Nanobody substitutions against ribosomal protein bL21

The target is the bacterial large ribosomal subunit protein bL21.

Target sequence: MATKKKEITTAVAVIELGGKQFIVKEGDKVESEKLAAKEGDTITVKEVLLVNDGVETKVGTPYIEGASVSLKYDREALGEKVEIRKYKAKSRYRRTTGHRQTKSHLTVTGISLK

Starting nanobody sequence: QVQLVESGGGLVQAGGSLRLSCAASGLSVSRHSMAWFRRAPGKEREFVAAILADIDFTYYADSVKGRFTISRDHAKNTVSLQMNSLRPEDTAVYYCAADGRSSSAMSIGERGYDYWGQGTRVTVSA

Predicted structure:
């Protein structure tokens, strides 16, 4: 029986991080709500809703048991301004009070199925 | 300038089918992640389906999985949404959206998209 050669394919996962969902591949940058972590930490997300390994798709109910996504915590930084829109022609109120929410910046380092 | 123009909306009876199309100019539908969103009367805009840049990975909201299919046509530079087994609750304005950022994780929330079309109305009668 010939050993099947492993094909190099891009795995894709859907994860829940910081209360939001992201479709991720290895190498992707993620901007999440602030996480309780330090620069250089490895974050393991077990809230994985879907994994596609280029051949098969597994879907969680709601999460896939044994699946995880690893991320590196790159830095904490200010995110986009949060604007509160009003439906008036002036649009002056859409300017926020000057606050920007702190966001966590991460890089996906791996997707694992066990 | 990037423009996304939706078409194919209309009135259809429950159980019927419609195919929506999103024509893109100013960007390549093959090199940008593309999505469909919808807004039902009295509700906020919600995610329907996405197709990722450079690969043909697709992802669907639970409410449409198995009934809707997102695809793209590289030659026509369009993204389509085939909607089968339509239900009255699918009644909404459907919007095409595109992510302009490279190497960023695609958000399932509407804040992750840089470009939006004007929408096309779909009405599903009982």
């Amino acid at each position: 029986m010939a050993t099947k050669k492993k094909e190099i394919t891009t795995a894709v996962a859907v994860i829940e991080l910081g209360g939001k969902q992201f479709i991720v591949k290895e190498g992707d940058k993620v901007e999440s709500e602030k996480l309780a972590a330090k620069e250089g930490d490895t974050i393991t997300v077990k809230e994985v809703l879907l994994v596609n390994d280029g051949v098969e798709t597994k879907v969680g109910t709601p999460y896939i048991e044994g699946a995880s996504v690893s991320l590196k915590y790159d830095r904490e930084a200010l995110g986009e301004k949060v604007e509160i829109r009003k439906y008036k022609a002036k649009s002056r109120y859409r300017r926020t009070t000057g606050h920007r929410q702190t966001k966590s910046h991460l890089t996906v380092t791996g997707i694992s199925l066990k | 300038q990037v423009q996304l123009v939706e078409s194919g909306g209309g009135l259809v009876q429950a159980g019927g089918s419609l195919r929506l199309s999103c024509a893109a100019s100013g960007l390549s539908v093959s090199r940008h992640s593309m999505a469909w969103f919808r807004r039902a009367p009295g509700k906020e805009r919600e995610f329907v389906a996405a197709i990722l840049a450079d690969i043909d990975f697709t992802y669907y909201a639970d409410s449409v999985k198995g009934r809707f299919t997102i695809s793209r046509d590289h030659a026509k530079n369009t993204v389509s949404l085939q909607m089968n087994s339509l239900r009255p609750e699918d009644t909404a304005v459907y919007y095409c959206a595109a992510d302009g950022r490279s190497s960023s994780a695609m958000s399932i929330g509407e804040r992750g998209y840089d470009y939006w079309g004007q929408g096309t109305r779909v009405t599903v009668s009982a």

All structures and binding outcomes here are computational predictions, and none has been measured.

What does I108H do? In the binder, numbered sequentially along its chain, I108 lies in CDR3. It rests against target Q21 and I23 and shares a backbone hydrogen bond with Q21.

Result: Predicted affinity is lower, and the starting design remains the parent sequence. The variant cannot be placed reliably on the target, but polar histidine is plausibly a poor partner for target I23.

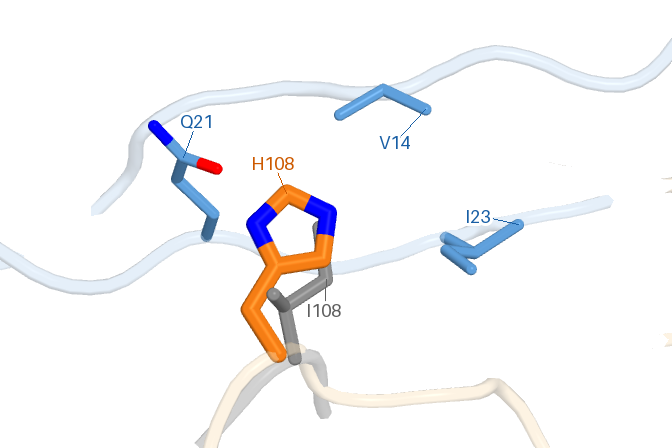
I108H overlaid on the parent pose near target V14, Q21 and I23, with the old side chain gray, the new one orange and target residues blue. The close-ups each come from a single predicted structure, whose polar contacts are dashed; only those that persist from model to model count as bonds in the text.

How does H32N/S103T/A105V/I108L fare? H32 in CDR1 has no stable target contact. In CDR3, S103 and A105 both form backbone hydrogen bonds with target K29, A105 nestles against target F22 and V30, and I108 meets target Q21 and I23.

Result: Predicted binding is reduced, so the set is dropped. The modelled pose is uncertain. Branched side chains might crowd the backbone pairing with target K29, though no single substitution can be blamed.

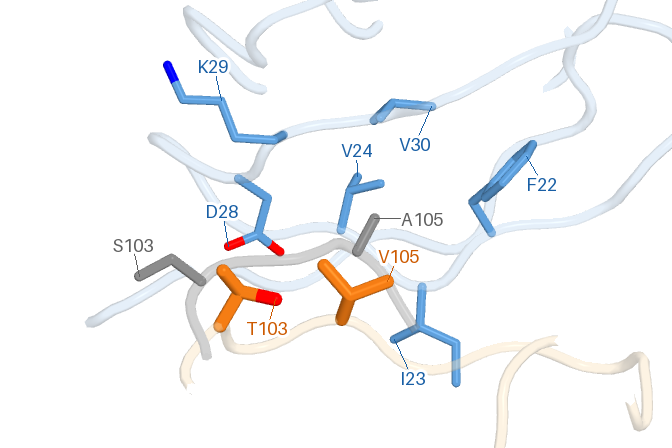
A105V and S103T superimposed on the parent pose beside target F22, K29 and V30.

What about three aromatic rings in CDR3, A105H/M106Y/I108Y? The original residues pair their backbones with target K29, I23 and Q21, respectively, while also covering target F22, V30 and I23.

Result: The variant has lower predicted affinity and is set aside. No dependable pose emerges; the rings may be too bulky for a loop running so close to the target.

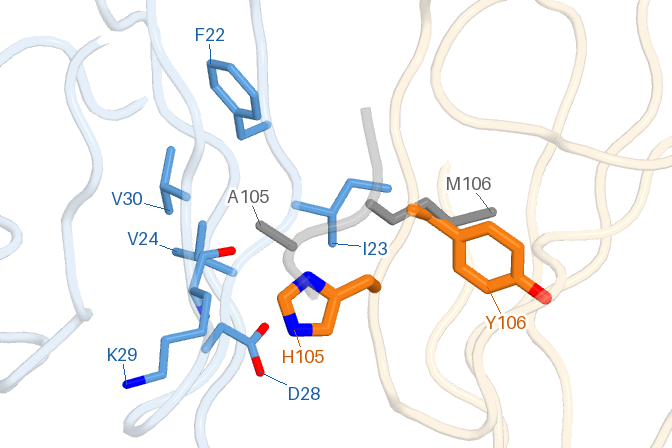
A105H and M106Y overlaid on the parent pose near target F22, I23 and V30.

What happens with I108L alone? This trial moves a branch point in the side chain that touches target Q21 and I23.

Result: Predicted affinity is much higher, and this becomes the parent sequence. Leucine keeps the same partners and backbone bond, so the contacts alone do not explain the gain; its shape may simply fit better. The earlier loss with I108L therefore probably came from the accompanying substitutions.

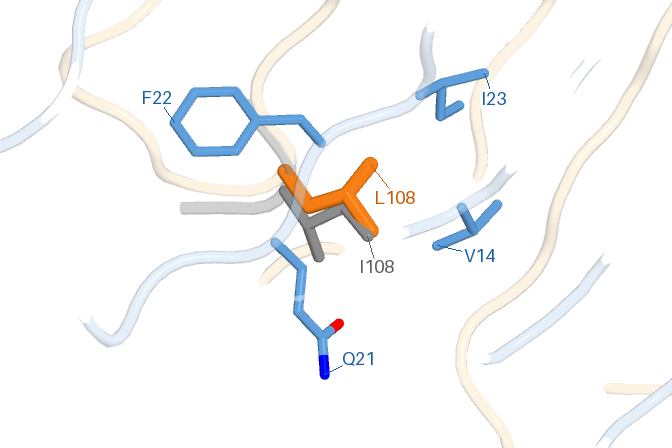
I108L beside target V14, Q21, F22 and I23.

What follows from S33N/S102L/G109D/R111D? S33 in CDR1 and S102 and G109 in CDR3 make no lasting target contact, while R111 sits near another positive charge, target K103.

Result: Predicted binding is improved, and all four substitutions carry forward. D109 now leans on target K20 and D111 forms a salt bridge with it, while N33 and L102 stay unengaged. Trading repulsion for attraction is a likely explanation, although no substitution is isolated.

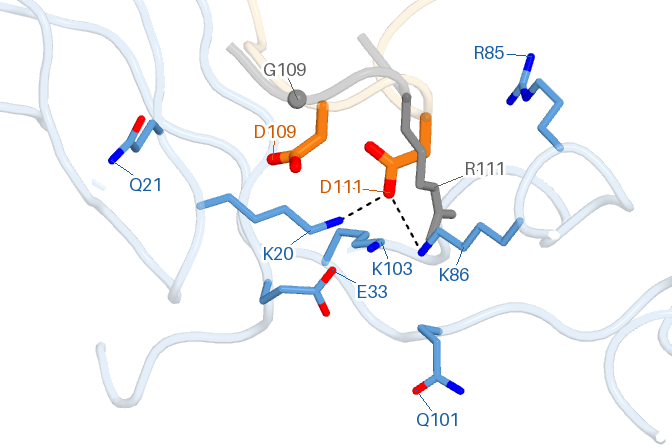
R111D and G109D with nearby target residues including K20, Q21, E33 and K103.

Does A53G/D56Y/Y113L change anything? In CDR2, A53 only grazes target K25. Neither D56 in that loop nor Y113 in CDR3 holds a target contact.

Result: Predicted affinity is higher, making this the parent sequence. None of the new residues engages the target steadily. Elsewhere, binder D54 gains a salt bridge with target K25, binder L52 loses its contact with that lysine, and D109 gains a hydrogen bond to the target Q21 backbone. The benefit may be indirect, through a change in how the loops settle.

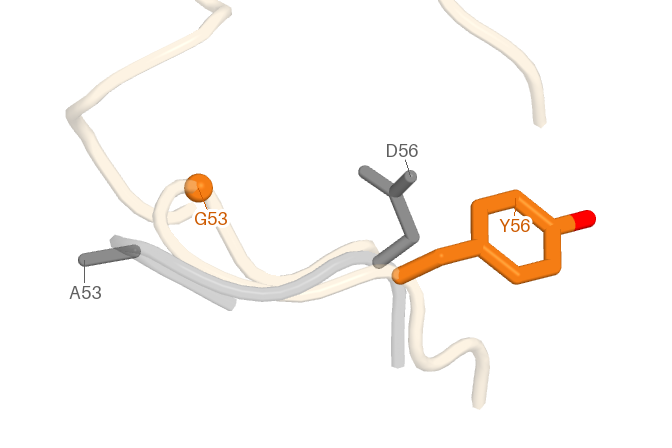
A53G and D56Y, with no target residue near enough to draw.

How about D54G/Y56D/S103G/E110P? D54 supplies the salt bridge to target K25, and S103 a backbone bond to target K29. Y56 and E110 have no regular partners on the target.

Result: Predicted binding is essentially unchanged, and the parent sequence stays. G103 keeps the backbone bond. Contacts with target K25 and V30 are lost, and D109 trades its bond to target Q21 for a salt bridge with K20, while binder L52 reaches target V12. Either these shifts offset each other or the lost contacts matter little.

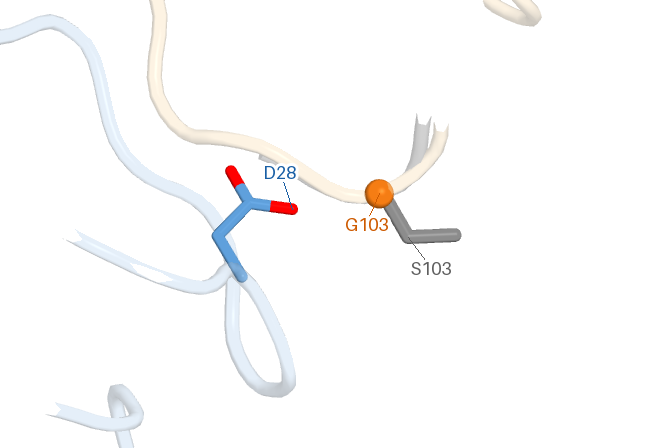
S103G next to target D28.

What is the effect of I55W/R101E/S103E/M106I? I55 in CDR2 lies against target K25, and R101 in CDR3 forms a salt bridge with target E31. S103 and M106 pair with the target backbone at K29 and I23.

Result: Predicted affinity is much lower, and the set is discarded. W55 spreads over target T10, A11, V12 and K25, and both backbone bonds survive, but the salt bridge is gone. Reversing the charge that paired with target E31 may cost more than the extra packing returns.

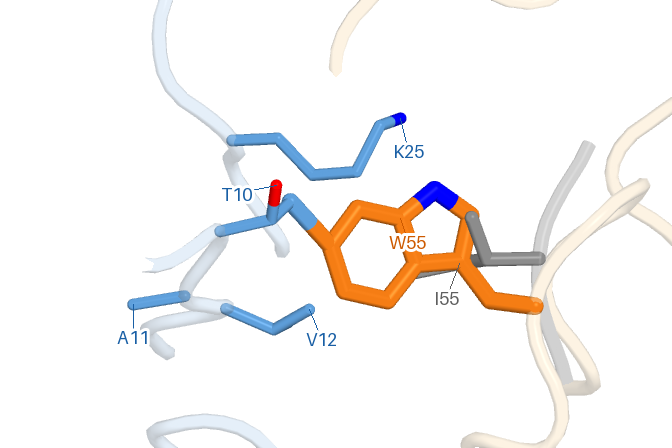
I55W with target T10, A11, V12 and K25.

Where does D54V/I55E/A105H/D111Y lead? D54 and I55 both contact target K25, A105 sits against target F22 and V30, and D111 pairs with target K20 while lying near the like-charged target E33.

Result: Predicted binding is sharply reduced, so the parent sequence stands. The pose is too uncertain to read. Removing two salt-bridging acids and enlarging A105 could each contribute.

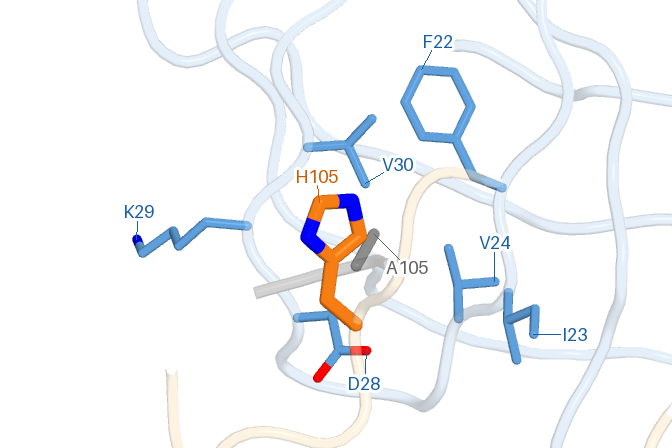
A105H among target F22, I23, V24, D28, K29 and V30.

What does R101H/S103Y/M106V/S107D bring? Along CDR3, R101 pairs with target E31, S103 and M106 bond to the backbone of target K29 and I23, and S107 touches target F22.

Result: Lower predicted affinity leaves the parent sequence in place. Y103 and V106 keep their backbone bonds, and D107 adds a salt bridge to target K20 while still touching F22. However, H101 loses target E31, and D109 loses its bond to target Q21. The missing E31 bridge is again a suspect, as is a branched replacement for M106.

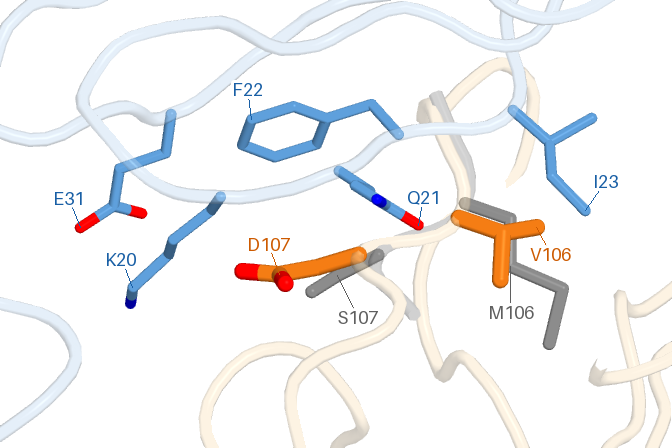
M106V and S107D near target K20, F22, I23 and E31.

How does the design respond to L52R/F57N/L108W? All three binder residues touch target I23. F57 in CDR2 also covers target V12, L50 and N52, and L108 bonds to target Q21.

Result: Predicted affinity is far lower, and none of the three is kept. No reliable pose is found. Putting charged and polar groups on a largely hydrophobic patch probably hurts, and tryptophan may be too large for position 108.

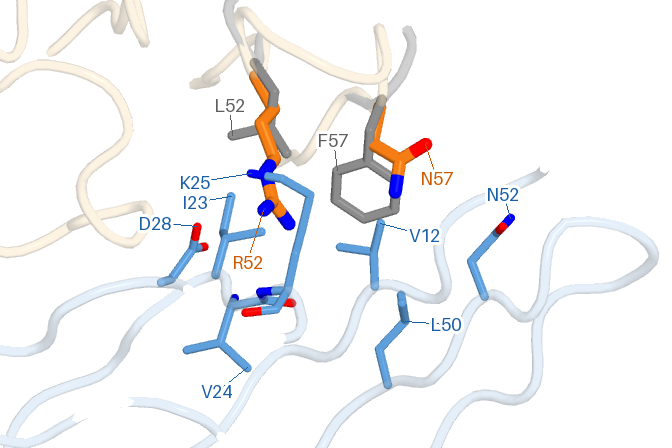
F57N and L52R placed on the parent pose near target V12, I23, L50 and N52.

What does D109A do by itself? The aspartate touches target K20 and hydrogen bonds to the backbone of target Q21.

Result: Predicted binding is about the same, and D109 stays. Alanine retains the K20 contact without the hydrogen bond, suggesting that the bond and the negative charge add little here.

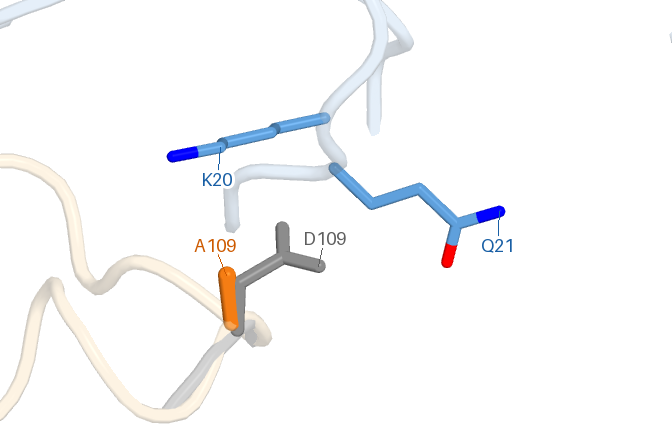
D109A beside target K20 and Q21.

And D109E? This trial lengthens the acid that meets target K20 and Q21 by one carbon.

Result: Predicted affinity is effectively unchanged, so the parent sequence is retained. Glutamate preserves both interactions, and the position appears tolerant of modest changes in length as well as charge.

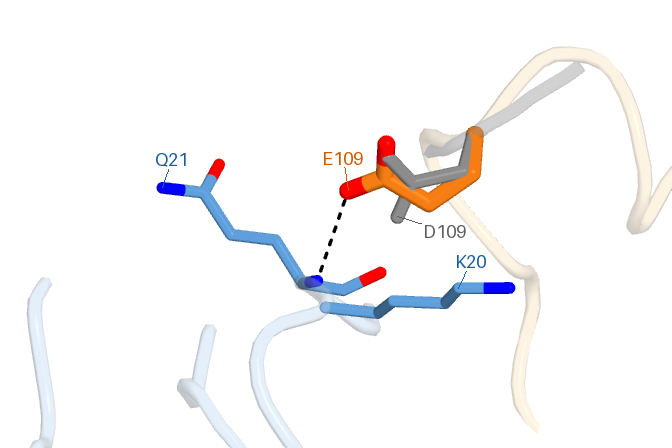
D109E beside target K20 and Q21.

What comes of S103G on its own? The serine is linked to target K29 through a backbone hydrogen bond.

Result: Predicted binding holds roughly level, and S103 remains. Glycine makes the same bond, which needs no side chain and probably explains the tolerance. Binder A105 loses touch with target V30 at no evident cost.

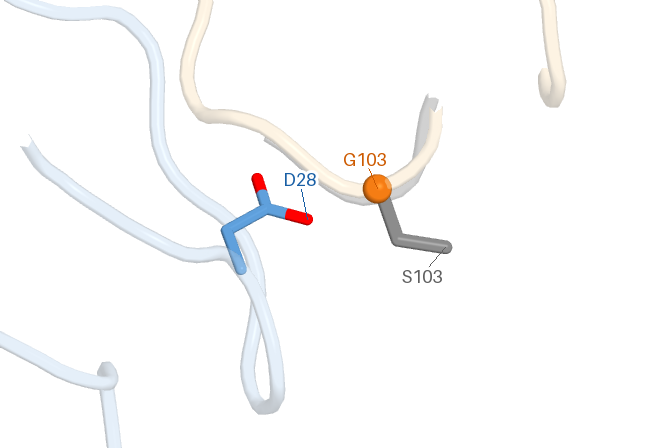
S103G with target D28 nearby.

What happens with D54W/R101L/A105M/D109Y? D54 and R101 form salt bridges with target K25 and E31. A105 rests on target F22 and V30 and pairs with the K29 backbone, while D109 touches target K20 and bonds to the Q21 backbone.

Result: Predicted affinity is much lower, and the parent sequence is kept. Both salt bridges vanish, and Y109 retains only the contact with target K20. M105 lies against target F22, D28 and V30, and binder S104 gains a hydrogen bond to D28. However, neither S103 nor M105 pairs with the target K29 backbone, and S107 leaves target F22. The longer methionine may lift the loop away, though its effect cannot be separated from the loss of the charges.

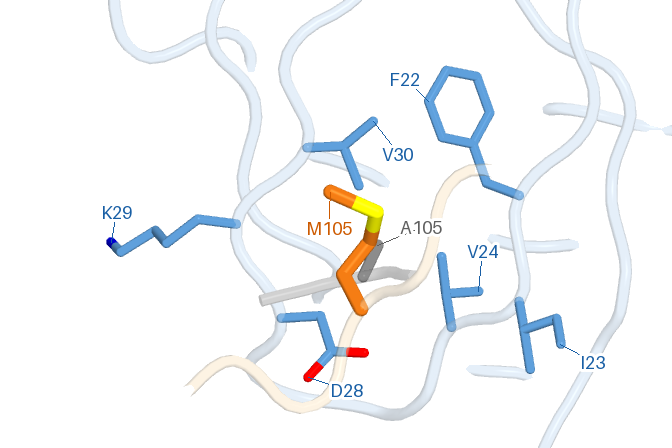
A105M among target F22, D28, K29 and V30.

How does L108Y compare? The leucine lies against target Q21 and I23 and pairs with the Q21 backbone.

Result: Predicted binding is greatly reduced, and leucine is kept. Tyrosine touches target V14, Q21 and I23 and makes a hydrogen bond to Q21, but the backbone pairing disappears, as does the bond from D109 to Q21. The larger ring likely pushes the loop out of alignment.

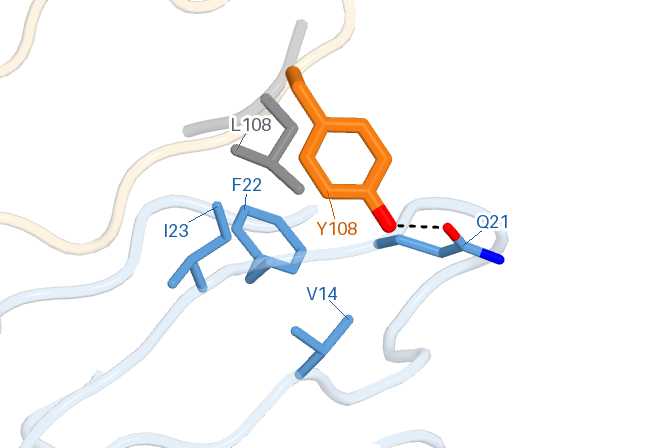
L108Y among target V14, Q21, F22 and I23.

What about S104T? This CDR3 serine only brushes target D28 and K29.

Result: There is no clear change in predicted affinity, and the substitution is not adopted. Threonine makes the same glancing contacts, so its extra methyl group seems to find little to do.

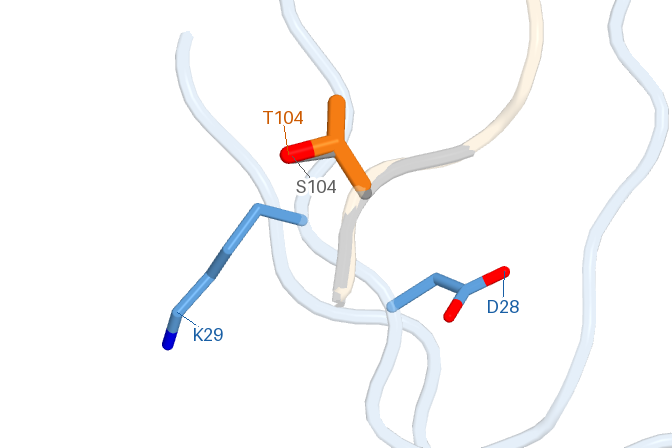
S104T beside target D28 and K29.

How does F57W/S104W/A105H fare? F57 covers target V12, I23, L50 and N52, and S104 skims target D28 and K29. A105 sits on target F22 and V30 and bonds to the K29 backbone.

Result: Predicted affinity is far lower, so the parent sequence stands. W57 keeps the same partners, and W104 reaches target K29, V30, E31 and H105. The binder's own H105 keeps the backbone pairing and adds a contact with target E31 and another hydrogen bond to target K29, while binder S107 loses target F22. With so much retained or gained, the contacts do not readily explain the drop. Two large neighboring rings may strain the loop.

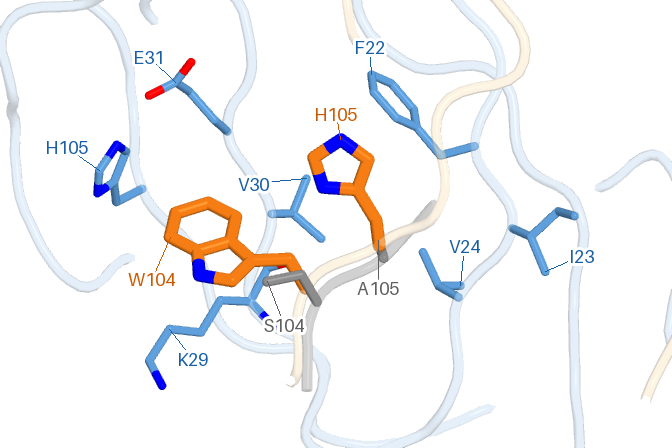
A105H and S104W near target F22, K29, V30, E31 and H105.

The best design overall comes from the sixth trial and carries S33N/A53G/D56Y/S102L/I108L/G109D/R111D/Y113L. Its predicted affinity is much higher than that of the starting design, and its interface is modelled with confidence.

Final nanobody sequence: QVQLVESGGGLVQAGGSLRLSCAASGLSVSRHNMAWFRRAPGKEREFVAAILGDIYFTYYADSVKGRFTISRDHAKNTVSLQMNSLRPEDTAVYYCAADGRLSSAMSLDEDGLDYWGQGTRVTVSA

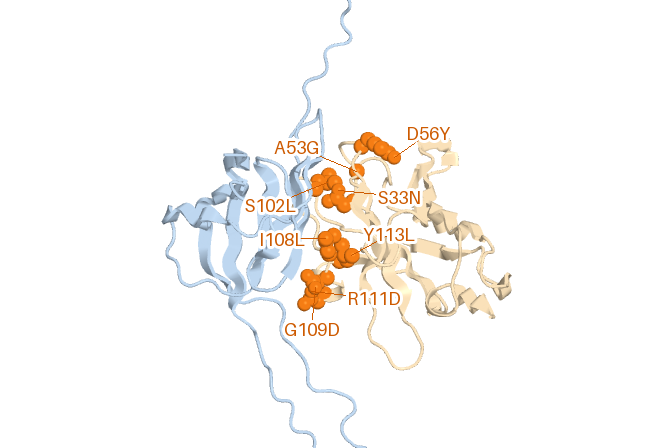
The whole final complex, with the target pale blue, the binder pale orange and side chains that differ from the start shown as orange spheres.

Against this target, the predictions favor a CDR3 that lies close enough to pair backbones, with binder positions 103 and 105 bonding to target K29, 106 to target I23 and 108 to target Q21. The clearest side-chain preference is leucine at 108, which does much better than isoleucine or tyrosine in single substitutions; histidine falls below even isoleucine. Alanine looks safest at 105, against target F22 and V30, and methionine at 106. Every variant that changes either has lower predicted affinity, though always alongside other substitutions.

In CDR2, the favored design keeps hydrophobic and aromatic side chains, L52, F57 and Y59, over the patch formed by target V12, V14, I23 and L50. Around this core, the predictions lean toward complementary charges, with arginine at 101 facing target E31 and aspartate at 111 facing target K20, although neither is tested alone. The bridge from D54 to target K25 appears less important, and modest changes at 103, 104 and 109 are tolerated. The predictions argue against rings at 108, bulk at 105 and probably polar groups on the hydrophobic patch, and they give no reason to choose a larger side chain just because it touches more of the target.